Client: The target is a bacterial DUF4351 domain-containing protein.

Target sequence: MKGYEYQSDFAKKYVAQGRDLGRQEGRREGERAMLLRLLRARFGELPDAAVARIAGAETAALERWAERVLSAKTLADVLDGPS

Starting minibinder: PTLSERLERALRRIRRKAEEAAARGEVEEARTVLDSIFPILLLFELILALPPEEREEPAEIFSDHVELVREALGEEAREEVAELRRLAERALAQ

Structure prediction before any mutation:
């Protein structure tokens, strides 16, 4: 039974970090999850390559993509930038 | 202004106040606030993009981050915290 664990990403970050353990990694994982959910909500089903790219991304890339989501018209505009 | 424009304005003010807190030596408070800025932005956009029946969880997480900002900055961010809460209410009503 795993439903009780998903109260919020925020609560998970606090519990998982437990005072200084894995704070940077927990933040990146939460940002990846939020970005994926936002991209799916805006663009629908994502290619497997896009999901993998986000899963492997560092904080700087996630932040760049998040800023682009606000104005992007397509998934490519987010991940590759406007052409 | 659009809801997203109001949100970005409030977040810019919050960022500046976090930077001022760091300059005063309130480093942990500033880090808490700065770490909440992207989540607040992403969750707000997510709420606007989701159908109403899916908004509860992201709205709850949004509120948790706003509370972290309130706890870290106190009265200095009172107006910005109130604005973020109003924006969440309006986004949920969309």
């Amino acid at each position: 039974m795993k439903g009780y664990e998903y109260q919020s990403d925020f609560a998970k970050k606090y519990v998982a970090q437990g005072r200084d353990l894995g704070r940077q990694e927990g933040r990146r994982e939460g940002e990846r999850a939020m970005l994926l959910r936002l991209l799916r909500a805006r663009f629908g089903e994502l290619p497997d390559a896009a999901v993998a790219r986000i899963a492997g991304a560092e904080t700087a890339a996630l932040e760049r993509w998040a800023e682009r989501v606000l104005s992007a018209k397509t998934l490519a505009d987010v991940l590759d930038g406007p052409s | 202004p659009t809801l997203s424009e109001r949100l970005e304005r409030a977040l810019r003010r919050i960022r500046r106040k976090a930077e001022e807190a760091a300059a005063r030596g309130e480093v942990e408070e500033a880090r808490t606030v700065l770490d909440s800025i992207f989540p607040i932005l992403l969750l707000f956009e997510l709420i606007l993009a989701l159908p109403p029946e899916e908004r509860e969880e992201p709205a709850e997480i949004f509120s948790d981050h706003v509370e972290l900002v309130r706890e870290a900055l106190g009265e200095e961010a009172r107006e910005e915290v109130a604005e973020l809460r109003r924006l969440a209410e309006r986004a949920l009503a969309q």

Consultant: Every structure and outcome here is a computed prediction, not a measurement.

Client: How would E54L change the binder's engagement with the target?

Consultant: It weakens predicted engagement. The mutation replaces an acid on binder helix 3 with a hydrophobic side chain, but neither version docks convincingly, so contacts cannot explain the drop. The start remains the current lead.

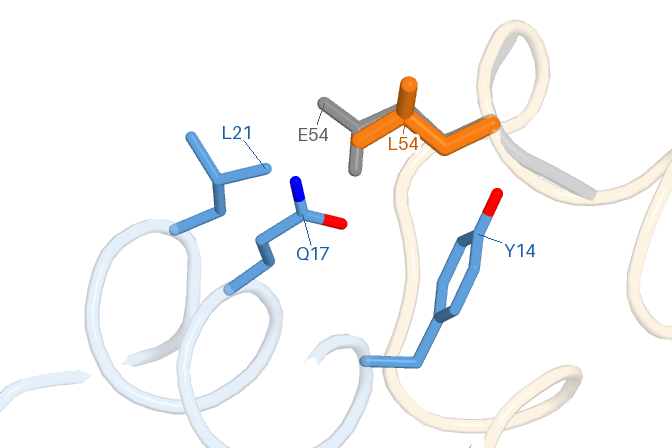
E54L near target Y14, Q17 and L21, with the old binder overlaid on the new pose, the old side chain gray, the new orange and target residues blue. Only one of the repeated predictions is pictured each time, with dashes for its possible hydrogen bonds; the text counts only contacts that most of the models share.

Client: Is binding worse or better with D35P?

Consultant: Neither; the prediction is about the same. Proline can strain a helix, here binder helix 2, but the binder's placement is uncertain with or without it. D35 stays.

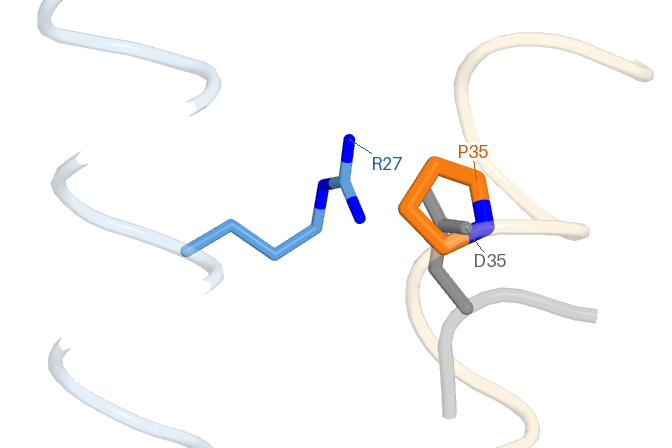
D35P beside target R27.

Client: Should I prioritize E8M when choosing which binders to make?

Consultant: Yes, predicted binding rises sharply. The binder now docks in a defined way, with M8 on helix 1 against target L70. Methionine probably suits that hydrophobic neighbor better than charged glutamate does. This variant becomes the current lead.

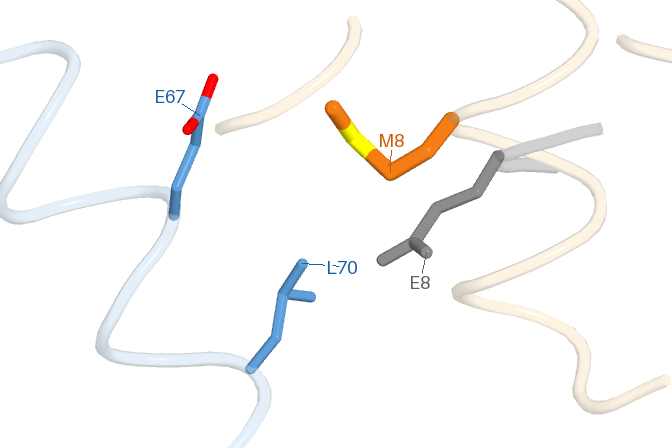
E8M with target E67 and L70.

Client: How would L41I change engagement?

Consultant: It greatly weakens modelled engagement. Either side chain on helix 2 only grazes target A66 and E67, but binder M8 loses its packing against target L70. Isoleucine branches closer to the backbone, which may unsettle the fit in this particular design. L41 stays.

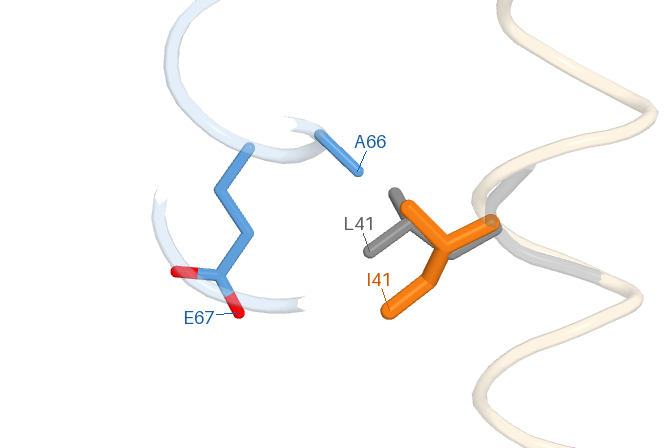
L41I near target A66 and E67, with the old binder overlaid on the new pose.

Client: Is binding worse or better with L50M?

Consultant: Much worse, by prediction. L50, in a binder loop, only brushes target R37 and A41, yet with methionine there is no reliable docking. Such light contacts don't explain so large a loss.

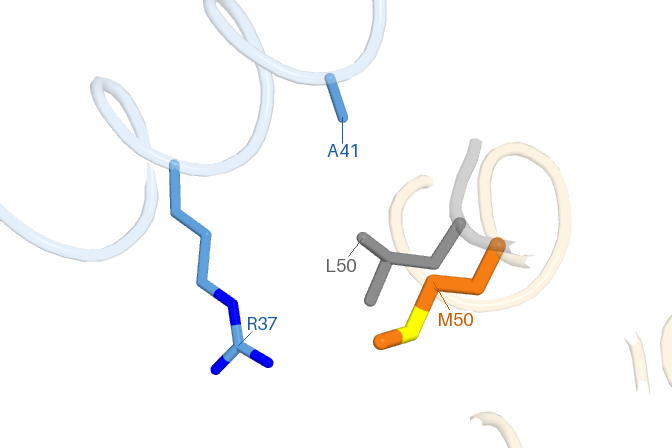
L50M with target R37 and A41.

Client: Should I prioritize L42Q?

Consultant: No, expected binding falls steeply. L42 on helix 2 nestles against target M34, L35 and A66, and with glutamine the binder's placement becomes uncertain. A polar amide is probably a poor match for this nonpolar patch.

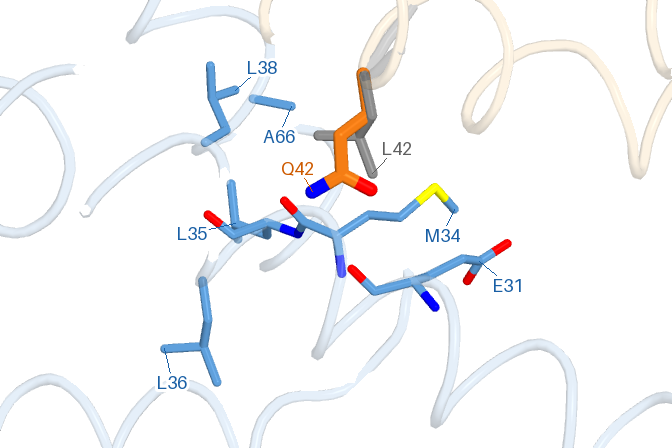
L42Q near target M34, L35, L38 and A66, with the variant overlaid on the earlier pose.

Client: What would E45G do to engagement?

Consultant: It strengthens predicted engagement. E45 on helix 2 presses against target L38, V69 and L70, whereas glycine just skims L38 and L70. Binder S4 takes over from M8 in packing against target L70, and binder A49 meets target A41. Removing a charged side chain from hydrophobic surroundings may let the helices settle together. This is now the current lead.

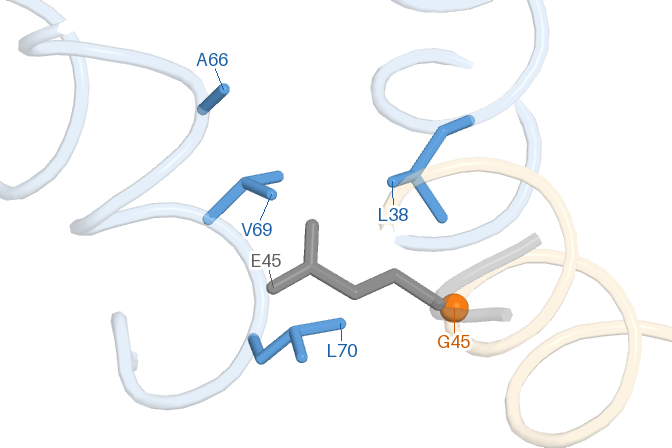
E45G with target L38, A66, V69 and L70.

Client: Is binding worse or better with D35Q?

Consultant: Neither, as modelled. Glutamine still lies against target R27 but gives up aspartate's salt bridge, suggesting that the charge pair adds little. The current lead keeps D35.

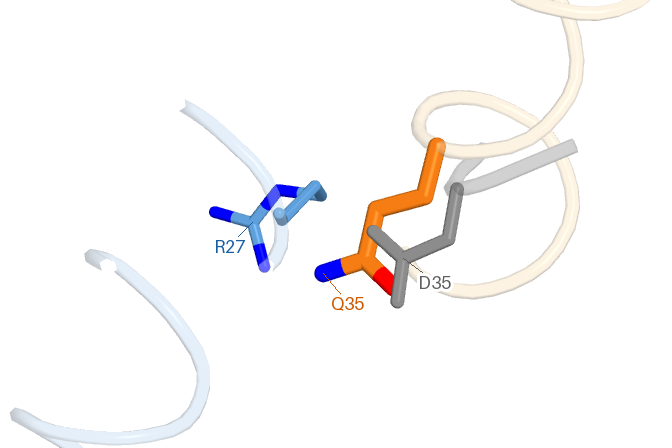
D35Q beside target R27.

Client: Should I prioritize L41I on the design carrying G45?

Consultant: Yes, predicted binding rises, and this variant becomes the current lead. Both side chains rest on target A66 and L70, while binder R31 no longer sits close to the like-charged target R23. The same mutation ranks far worse alongside E45, so glycine may allow a fit that accommodates isoleucine.

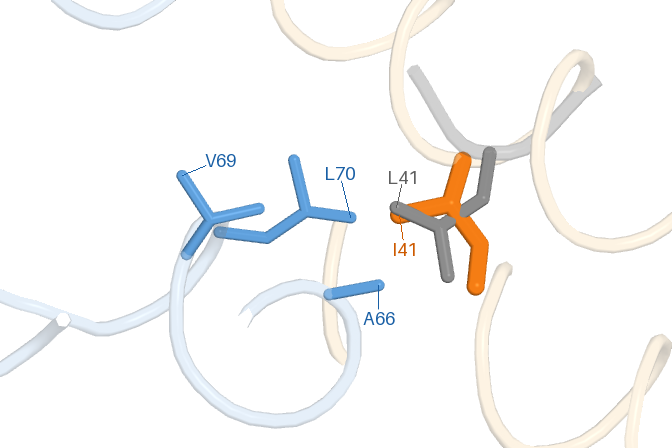
L41I with target A66, V69 and L70.

Client: How would M8V change engagement?

Consultant: It weakens computed engagement. M8 still lightly touches target L70, but the shorter valine makes no lasting contact, and binder R31 again approaches target R23. Reach seems to matter here, so M8 stays.

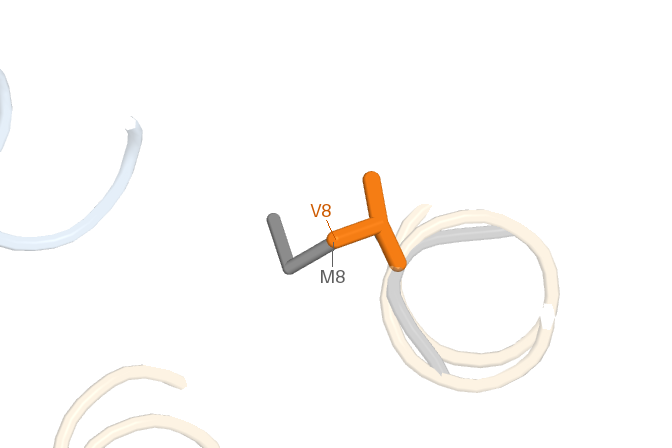
M8V, with the old binder overlaid on the new pose and no target residue close enough to draw.

Client: Is binding worse or better with L46A?

Consultant: Far worse in the prediction. L46 on helix 2 lies against target R37 and L38, while alanine hardly reaches M34 and L38. Target R37 trades its salt bridge from binder E57 to E54 and gains contact with binder L50, and binder D35 stops packing against target R27. The new contacts apparently cannot replace leucine's bulk.

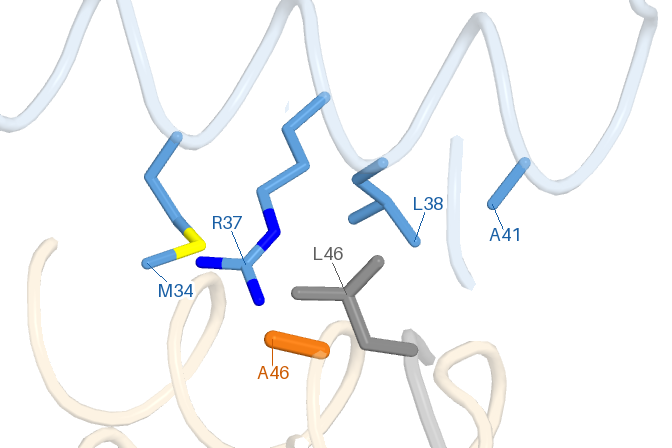
L46A with target M34, R37, L38 and A41.

Client: Does S4M deserve priority?

Consultant: No, predicted binding drops sharply. Both residues on helix 1 contact target L70, but with methionine, binder I41 loses its own hold on L70. The larger side chain may crowd its neighbor out.

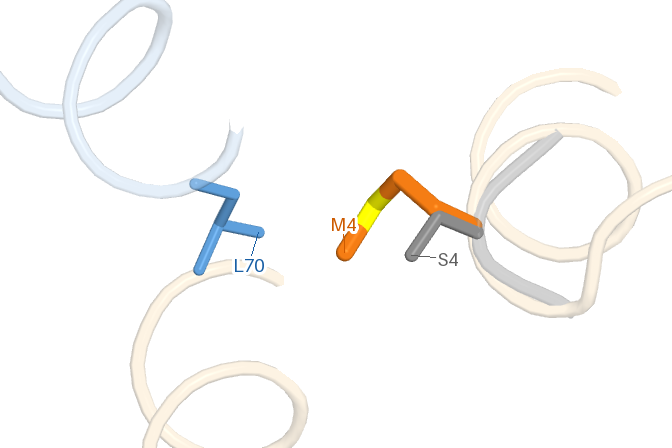
S4M beside target L70, with the old binder overlaid on the new pose.

Client: How would D35I affect engagement?

Consultant: It leaves modelled engagement about unchanged. Isoleucine leans on target R27 without a salt bridge, again suggesting that the charge is dispensable. It isn't carried forward.

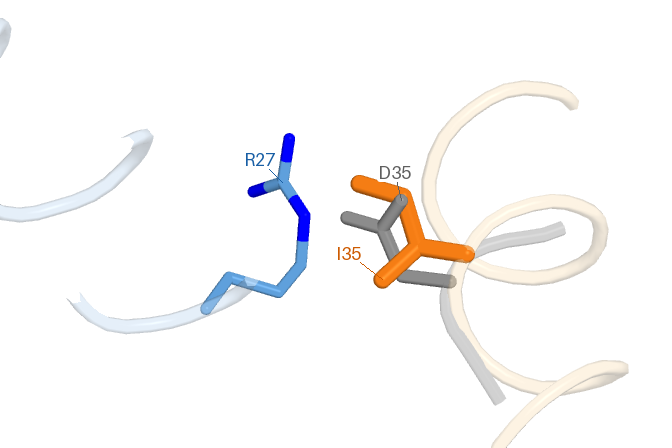
D35I beside target R27.

Client: Is binding worse or better with F44I?

Consultant: Worse, by prediction. F44 on helix 2 grazes target L70, and isoleucine has no persistent target contact. The ring might also support the binder's own fold, though these contacts can't establish that.

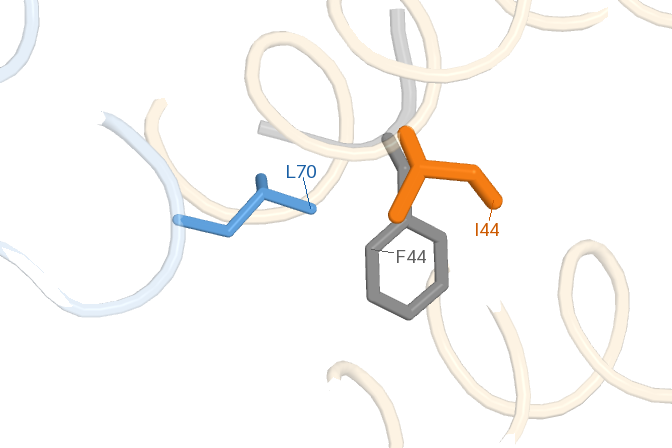
F44I near target L70.

Client: Should I prioritize D35N?

Consultant: There's no particular reason to; expected binding is about the same. The pose shifts, and asparagine keeps the contact with target R27 while losing the salt bridge. D35 stays.

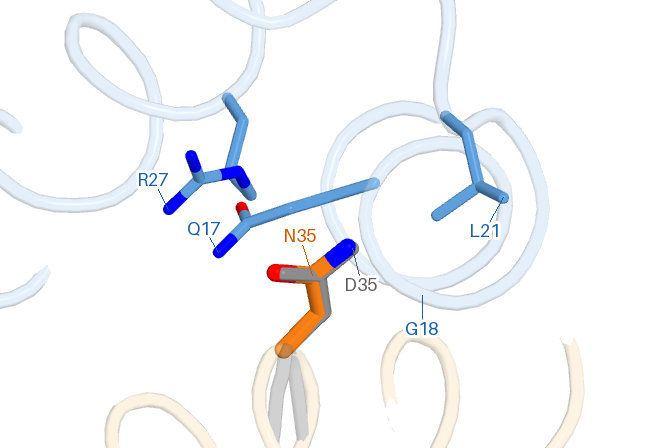
D35N near target Q17, G18, L21 and R27, with the old binder overlaid on the new pose.

Client: How would L50I change engagement?

Consultant: It weakens predicted engagement. Isoleucine keeps the faint touch on target A41 but loses the one on R37. Since methionine also fares badly, this loop position may depend on leucine's shape.

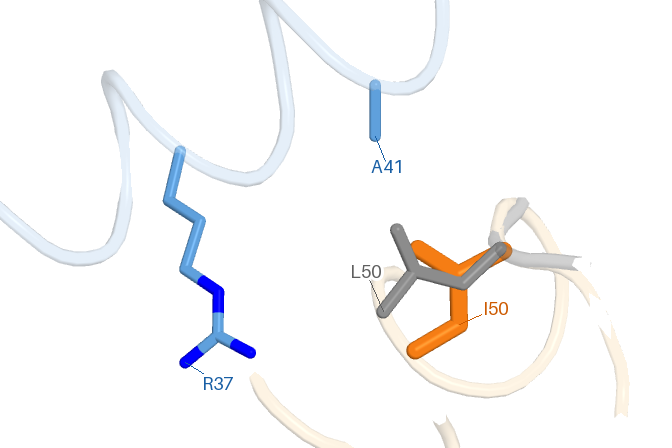
L50I with target R37 and A41.

Client: Is binding worse or better with F38T?

Consultant: Far better, as modelled. F38 on helix 2 spans target E31, L62, E63 and A66, while threonine keeps only E31. However, binder P39 and L42 now also meet target E31, and binder R15 forms a salt bridge with target E67. The bulky ring may prop the surfaces apart. This variant becomes the current lead.

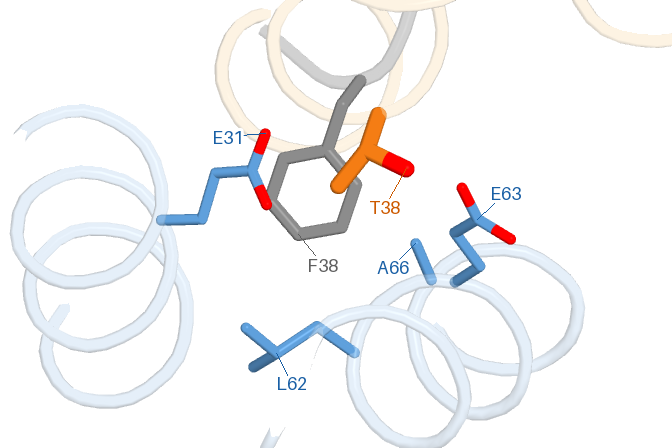
F38T with target E31, L62, E63 and A66.

Client: Should I prioritize the reversal G45E?

Consultant: No, predicted binding falls. Glutamate presses on target L38 and L70, which glycine only skims. Binder M8 moves from target E67 to L70, binder S4 loses L70, and binder T38 gains target E63. Again, this hydrophobic patch seems to suit glycine better, so G45 stays.

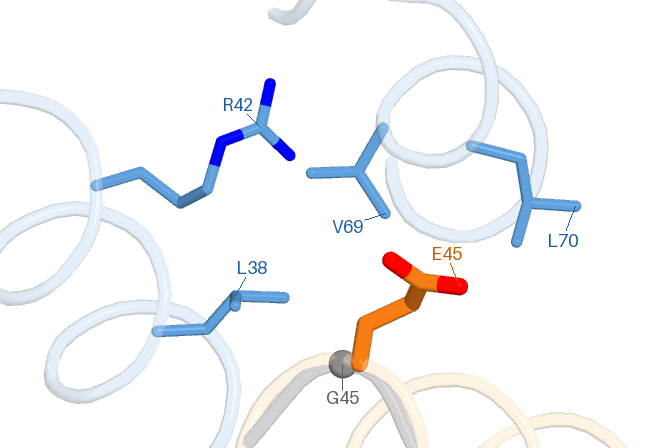
G45E with target L38, R42, V69 and L70.

Client: How would I61L change engagement?

Consultant: It leaves computed engagement essentially unchanged. Neither residue on helix 3 holds a contact with the target, which plausibly explains why this conservative swap matters little. I61 stays.

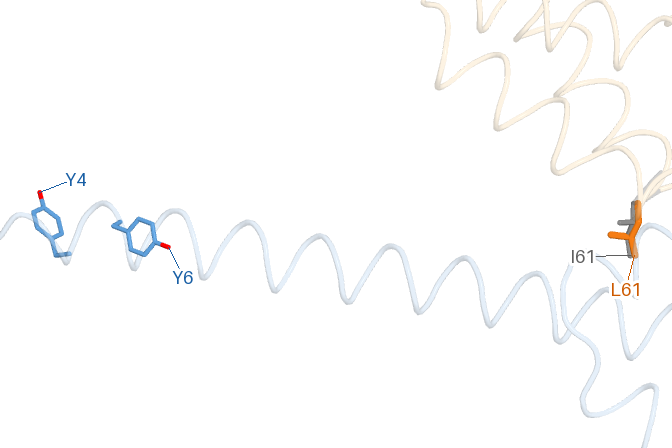
I61L with target Y4 and Y6.

Client: Which design ranks best overall?

Consultant: The one carrying E8M, F38T, L41I and E45G. It is predicted to bind far better than the start, with a confidently modelled interface.

Final sequence: PTLSERLMRALRRIRRKAEEAAARGEVEEARTVLDSITPIILLFGLILALPPEEREEPAEIFSDHVELVREALGEEAREEVAELRRLAERALAQ

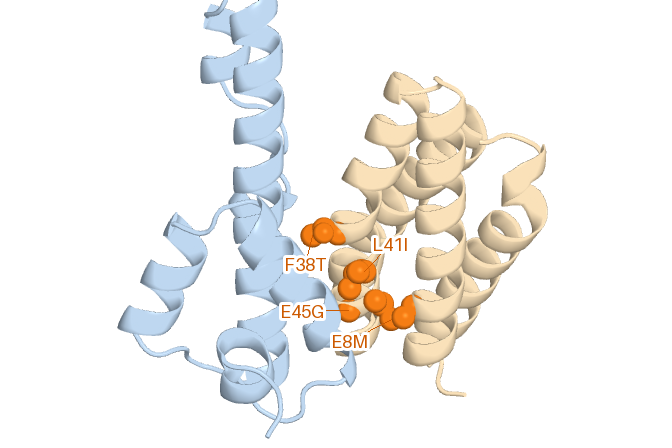
The final complex, with the target pale blue, the binder pale orange and side chains that differ from the start as orange spheres.

Client: What does this target want from a binder?

Consultant: The predictions favor a hydrophobic face on binder helix 2, laid against the target's helices. Binder L42 covers target E31, M34, L35 and A66, and binder L46 covers target M34, R37 and L38. Both appear to need substantial nonpolar side chains. Binder P39 and L43 add contact with target M34, while binder I41 meets target A66 and L70, although isoleucine is favored there only once G45 is present.

Nearby, smaller residues do better: threonine over phenylalanine at binder position 38, glycine over glutamate at 45, and serine over methionine at 4. Position 8 favors long, uncharged methionine, which ends up against target E67.

Salt bridges join binder R15, R31, D35 and E54 to target E67, D20, R27 and R37, respectively. They need not all matter, since position 35 tolerates every replacement tried.

The predictions argue against making position 42 polar, trimming L46 or M8, and replacing F44 or L50 merely because their contacts look light. They favor keeping the central leucines and leaving room around them for the helices to meet.